The nanobody covered a patch made of two loops, a strand and parts of two helices on a DUF3143 domain-containing protein from an unclassified Geminocystis. This surface mixed charged side chains with exposed hydrophobic ones. All the structures here were predicted, and every change in binding was a computer model's assessment of them, with nothing measured.

The target sequence was: MPKLNPNSPLYNFPLPEIENWLKQMGCEQNPQQLNCWYIKKLEWEAEITLEIEDLNVNYLNAGADGSDIKRVFRYSLSRRDIEDAVFSGP

The starting nanobody, numbered sequentially along its chain, was: QVQLVESGGGLVQAGDSLRLSCAASGRISSLYEMGWFRQAPGKERERVASIDLILQKIDYADSVKGRFTISRDNAKRTLYLQMNTLKPEDTAVYYCAAVSLDQDLYWGQGTQVTVSS

A model of the two together, with the target as the first chain:
Amino acid sequence: MPKLNPNSPLYNFPLPEIENWLKQMGCEQNPQQLNCWYIKKLEWEAEITLEIEDLNVNYLNAGADGSDIKRVFRYSLSRRDIEDAVFSGP
Amino acid sequence: QVQLVESGGGLVQAGDSLRLSCAASGRISSLYEMGWFRQAPGKERERVASIDLILQKIDYADSVKGRFTISRDNAKRTLYLQMNTLKPEDTAVYYCAAVSLDQDLYWGQGTQVTVSS
């Protein structure tokens, strides 16, 4: 099969390809909750949860008051758009 | 395990240039982000410049845009910061930092940059 274009909607990617993409971006899967992923960057960290219809991002302690910042991305968005939005940080 | 060692700091006059180097050693193939931070006395550490090694995106603090340039040696793991048109407010300890795929955060020991007016 031809490889999927990163501009294709994320829902077109099989789950194993999404998981490999998250690993390549530097994320680590939570062994106790397999749909949850974690990434630590130089200035921020986030939990990424693969829900049924969307990708949820929780940027830990990213608010000015130390609160979390939560974002939701529909799987109809392309992998490239989600990648750019999520991994640019809060 | 990664080790970062900065060099190139010193005392210069306003308007001068300096080039900082950060030599990375150890298991460096796992690194996915690198950057320069600085901390002036009594202030919080702030990002100066960073490069995402996966997305190949460079980001600069507004205060250094147009004056500083981050770069790295091709495939090797030396990170550079070219600092032009230095100002007294650039005075700080400059730190090299990196993040690995195992979520480990690495910092160098820092190199002092002092810019006199």
């Amino acid at each position: 099969m031809p490889k999927l274009n990163p501009n294709s909607p994320l829902y077109n990617f099989p789950l194993p390809e999404i998981e490999n993409w998250l690993k390549q971006m530097g994320c680590e899967q939570n062994p106790q909750q397999l749909n949850c992923w974690y990434i630590k960057k130089l200035e921020w960290e986030a939990e990424i949860t693969l829900e049924i219809e969307d990708l949820n991002v929780n940027y830990l302690n990213a608010g000015a008051d130390g609160s979390d910042i939560k974002r939701v991305f529909r799987y109809s968005l392309s992998r490239r758009d989600i990648e750019d939005a999520v991994f640019s940080g809060p | 395990q990664v080790q970062l060692v900065e060099s190139g700091g010193g005392l210069v006059q306003a308007g001068d240039s300096l080039r900082l180097s950060c030599a990375a050693s150890g298991r460096i193939s796992s690194l996915y982000e690198m950057g320069w931070f600085r901390q002036a006395p009594g202030k919080e550490r702030e990002r100066v410049a960073s490069i995402d090694l996966i997305l190949q995106k460079i980001d600069y603090a507004d205060s250094v845009k147009g004056r500083f340039t981050i770069s790295r040696d091709n495939a090797k793991r030396t990170l550079y910061l070219q600092m032009n048109t230095l100002k007294p407010e650039d005075t700080a300890v400059y730190y090299c930092a990196a993040v690995s795929l195992d979520q480990d955060l690495y910092w160098g020991q820092g190199t002092q940059v002092t810019v006199s007016s």

At the start, the binder gripped the target's K41-L42-E43 loop. Binder E33 and D52 formed salt bridges with K41, while framework residues F37 and R47 met L42 and E43. On one side, binder Y32 and Q103 reached target G26 and K40. On the other, binder I54 and L55 rested on target M25, and binder K57 paired with target D84. Each mutant was compared with its parent, the best design up to that point.

The first mutant changed A to Y at position 98 and Q to H at position 103, both in CDR3, and gave a predicted gain in binding. Binder H103 kept the glutamine's hydrogen bond to the target G26 backbone and its packing on Y38 and K40. It gave up a bond to the K40 backbone but added packing and a hydrogen bond with E28, a plausible partner for an imidazole ring. Binder Y98, like the alanine, only grazed target L42. Both mutations were carried forward.

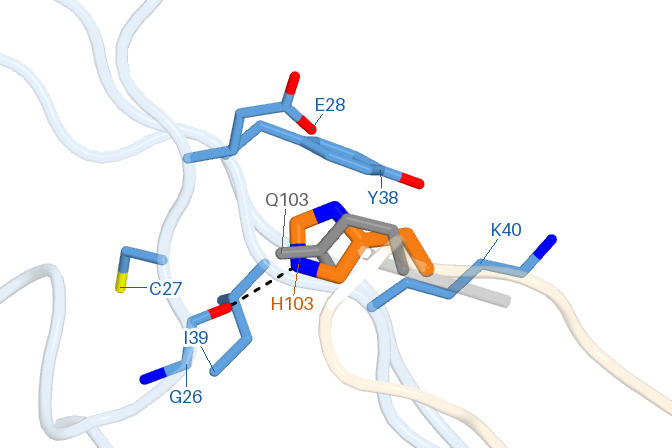
Q to H at binder position 103 near target G26, E28, Y38 and K40, with the old side chain gray, the new one orange and target residues blue. The close-ups each come from a single predicted structure, whose polar contacts are dashed; a bond that most other predictions lack is treated as absent in the text.

In CDR2, S to Y at position 50 and I to L at position 54 produced a predicted loss. Binder residue 50 still only brushed target L42, and residue 54 still lay against target M25. The contacts did not explain the result, and the parent stayed.

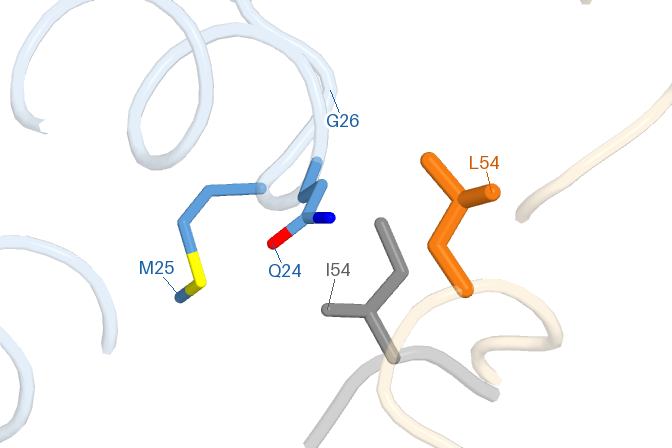
I to L at binder position 54 beside target Q24, M25 and G26.

Pairing I to F at position 54 with V to S at position 99 led to a large predicted loss, with no reliable binding pose. In the parent, these binder residues had covered target M25 and K41-L42, respectively. A ring may have been too bulky at the first site, or serine too small and polar at the second.

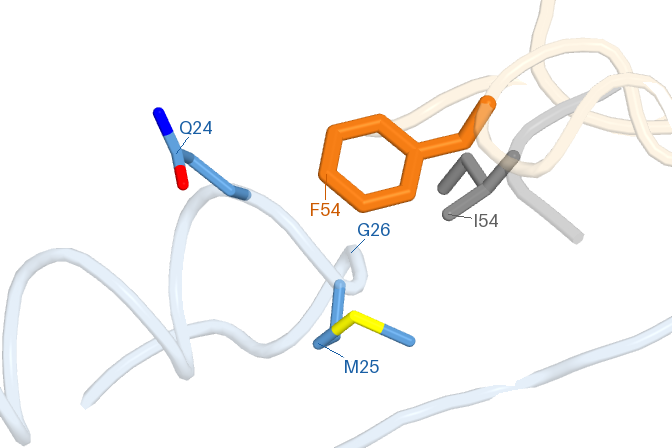
I to F at binder position 54 beside target Q24, M25 and G26.

A predicted loss followed A to V at position 97 and Y to D at position 98. Binder V97 made fuller contact with target L42, while D98 remained marginal. Elsewhere, binder Y32 shifted from target K40 and K41 toward G26, and binder H103 lost its bond to the G26 backbone. The extra packing apparently did not offset these disturbances.

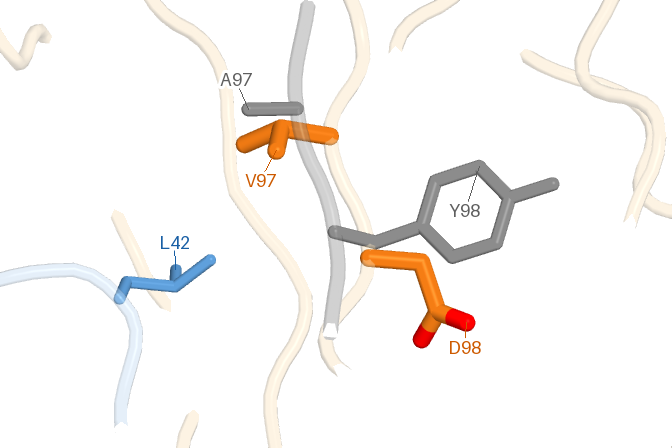
A to V at binder position 97 and Y to D at 98, with target L42.

Changing S to V at position 50 and H to A at position 103 also brought a predicted loss. Binder V50 now pressed against target L42, but A103 retained none of the histidine's contacts with target G26, E28, Y38 and K40. Binder Y32 again left K40 and K41. Stripping the well-connected histidine was the likelier cause, although the pairing left that unproven.

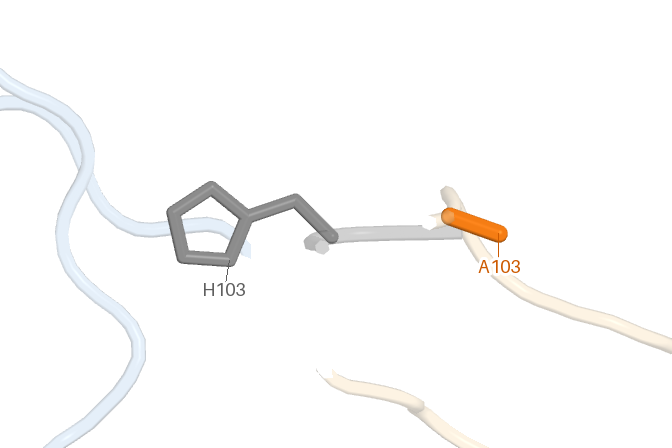
H to A at binder position 103, with the old binder overlaid on the new pose and no target residue near enough to draw.

With G to I at position 35, in CDR1, and L to I at position 105, in CDR3, the predicted loss was large. No dependable pose emerged. Binder G35 had sat at the edge of target L42, and binder L105 had leaned on target K40. Glycine often occupies places with no room for a side chain, so crowding was one possible reason.

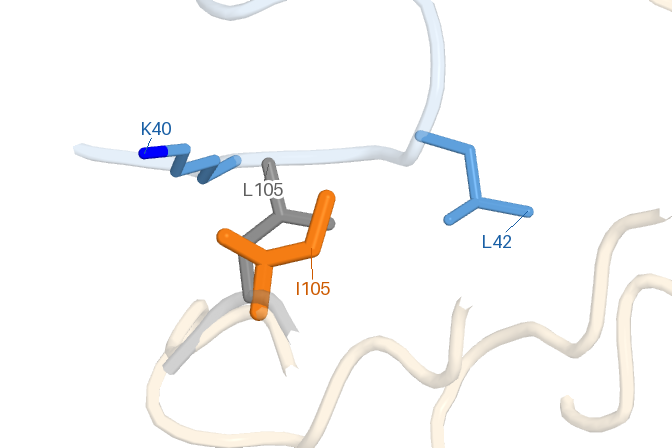
L to I at binder position 105, overlaid on the parent's pose, with target K40 and L42.

The next mutant combined G to M at position 35 with L to P at position 101 and suffered a large predicted loss, again without a trustworthy pose. The original binder residues had only skimmed target L42 and G26, respectively. Methionine may have crowded the glycine site despite its flexibility, or proline may have bent CDR3 out of shape.

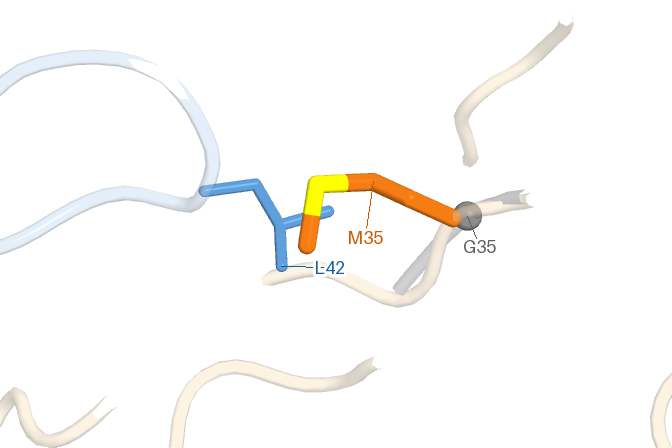
G to M at binder position 35, overlaid on the parent's pose, with target L42.

I to M at position 54, together with L to V at position 101, registered as a predicted loss. Binder M54 preserved the contact with target M25, but the shorter V101 lost the leucine's faint touch on target G26. Binder Y32 once more exchanged target K40 and K41 for G26, which suggested that the neighboring loops had settled differently.

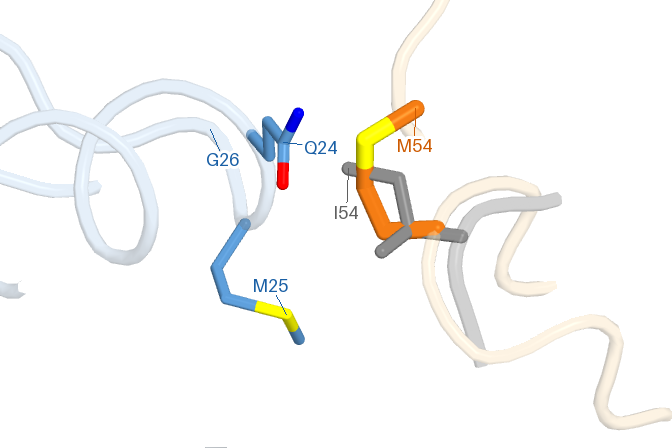
I to M at binder position 54 beside target Q24, M25 and G26.

Replacing L with R at position 55 and L with F at position 101 yielded a predicted gain. In the parent, binder L55 had packed only on target F87. Arginine, with its long hydrocarbon stem and polar tip, lay against both M25 and F87 and hydrogen-bonded to the F87 backbone. Binder F101 settled onto target G26, where the absence of a side chain could let a flat ring approach closely. Although binder E33 lost its salt bridge with target K41, this mutant became the parent.

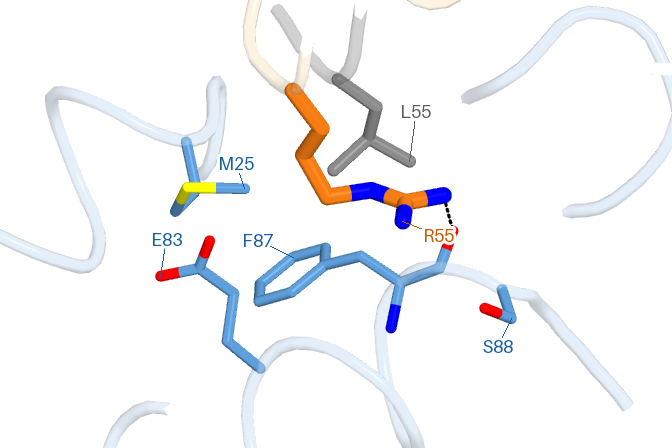
L to R at binder position 55 with target M25, E83, F87 and S88.

Reverting R to L at position 55 while changing Y to V at position 98 caused a predicted loss. Binder L55 kept target F87 but surrendered M25 and the backbone hydrogen bond. Residue 98 stayed peripheral to target L42. Binder H103 recovered its contacts with target E28, yet that was not enough. This supported a role for the arginine without isolating it.

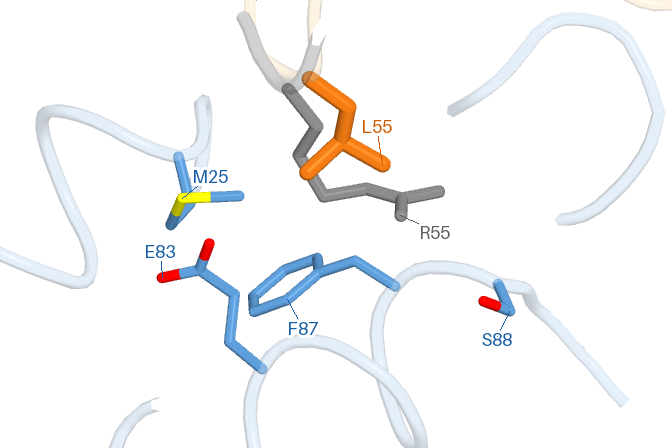
R to L at binder position 55 with target M25, E83, F87 and S88.

A large predicted loss accompanied D to N at position 52 and F to Y at position 101, and the binder could not be placed with confidence. Asparagine removed the charge that had paired binder D52 with target K41. Tyrosine added a hydroxyl to the ring resting on target G26. Either small chemical change could have been responsible.

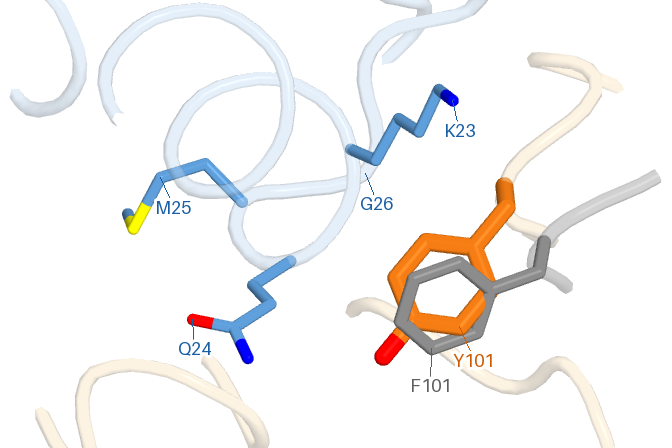
F to Y at binder position 101, overlaid on the parent's pose, with target K23, Q24, M25 and G26.

For I to V at position 54 and V to I at position 99, the outcome was a predicted gain. Binder V54 held target M25 while releasing Q24. Binder I99, one carbon larger than before, extended from target L42 onto K41, whose side chain offers a hydrocarbon surface below its charge. Binder H103 lost its contacts with target G26 and Y38 but packed on E28. Both mutations kept a branched, hydrophobic shape, and both passed into the new parent.

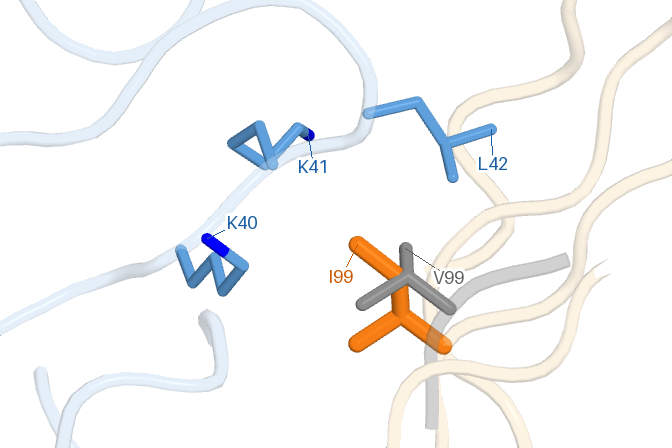
V to I at binder position 99 against target K40, K41 and L42.

Three mutations, Y to L at position 32, Y to A at position 98 and D to T at position 104, together delivered a predicted gain. Binder L32 covered target G26, I39 and K41 as the tyrosine had, though without its hydrogen bond to the K40 backbone. Binder A98 barely reached target L42, and residue 104 had no stable target contact before or after. Meanwhile, binder H103 left target E28, regained G26 and Y38, and added I39. Smaller neighbors may have let it reseat, and all three mutations were kept.

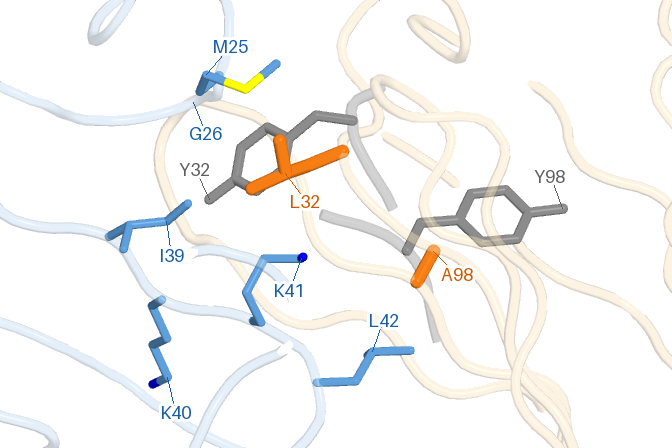
Y to L at binder position 32 and Y to A at 98, with target M25, G26 and I39 through L42.

Combining G to P at position 35, I to F at position 99 and L to I at position 105 resulted in a large predicted loss and no credible pose. Binder I99 had fitted along target K40, K41 and L42, where a rigid ring may have been too big. Binder G35 and L105 had only bordered L42, but proline could have distorted the strand carrying position 35.

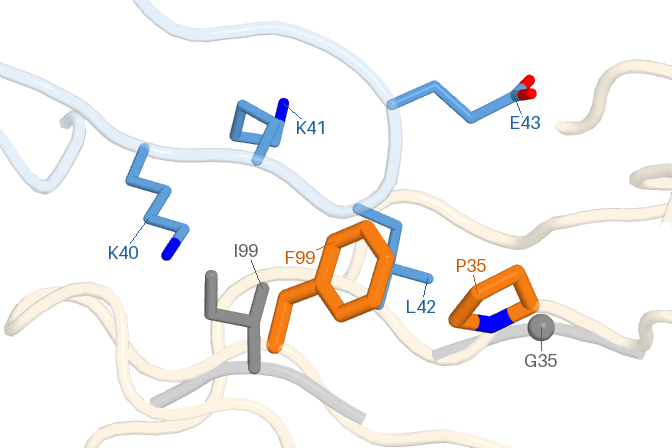
I to F at binder position 99 and G to P at 35, overlaid on the parent's pose, with target K40 through E43.

Another mutant carried G to L at position 35, F to Y at position 101 and L to Y at position 105, and its predicted loss was large. Its pose was unresolved. All three side chains had grown, two beside target L42 and one over target G26. Every replacement of binder G35 had now coincided with a large predicted loss, consistent with a tight space, although none had been tested alone.

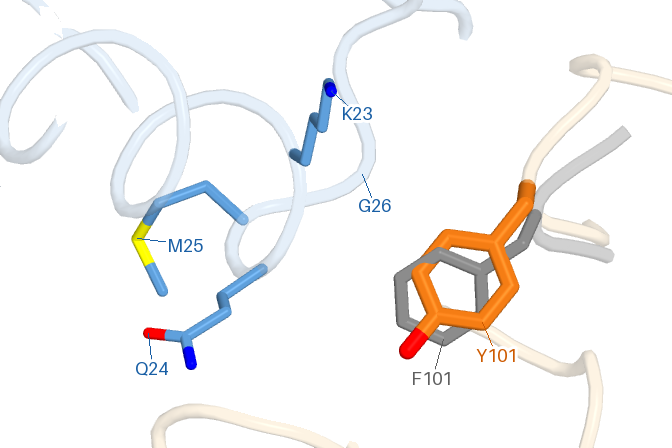
F to Y at binder position 101, overlaid on the parent's pose, with target K23, Q24, M25 and G26.

L to Q at position 32, E to P at position 33 and D to N at position 52 gave a large predicted loss, leaving no convincing complex. All three binder residues had touched target K41, and E33 had also hydrogen-bonded to the target L42 backbone. The mutations made a hydrophobic contact polar and removed two negative charges near the lysine, probably undermining the grip on this loop.

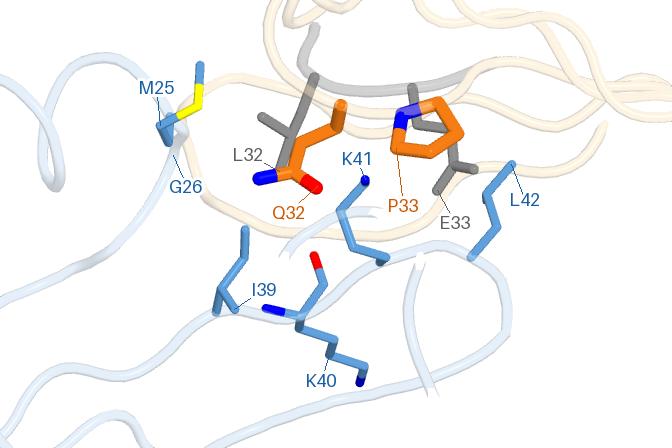
L to Q at binder position 32 and E to P at 33, overlaid on the parent's pose, with target M25, G26 and I39 through L42.

The best design was therefore the parent that had acquired L32, A98 and T104. It had a confidently modelled interface and a large predicted gain over the start. In that model, binder R55 also formed a salt bridge with target D84 and a hydrogen bond with S88.

Its sequence was: QVQLVESGGGLVQAGDSLRLSCAASGRISSLLEMGWFRQAPGKERERVASIDLVRQKIDYADSVKGRFTISRDNAKRTLYLQMNTLKPEDTAVYYCAAISFDHTLYWGQGTQVTVSS

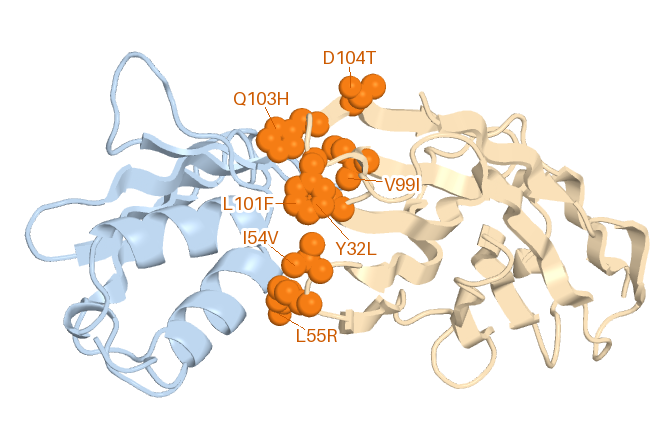
The final complex, with the target pale blue, the binder pale orange and side chains that differ from the start as orange spheres.

Taken together, the predictions favored a binder that enclosed the target's K41-L42-E43 loop. Acidic D52 answered the lysine's charge, E33 bonded to the L42 backbone, and framework F37 and R47 supplied packing and a countercharge for E43. Medium-sized aliphatic side chains at binder positions 32 and 99 covered the nonpolar surfaces from I39 to L42. Around target G26, the favored residues were a phenylalanine at binder position 101 and a histidine at 103, which combined packing with a backbone hydrogen bond. On the helical side, a compact branched residue at binder position 54 met target M25, and an arginine at 55 spanned M25, D84, F87 and S88.

The predictions argued against replacing binder G35 or L105, neutralizing D52, putting tyrosine at 101, placing aromatic rings at 54 or 99, trimming H103 to alanine, or introducing proline at 33 or 101. Because mutations always came in groups, these preferences remained inferences from combinations.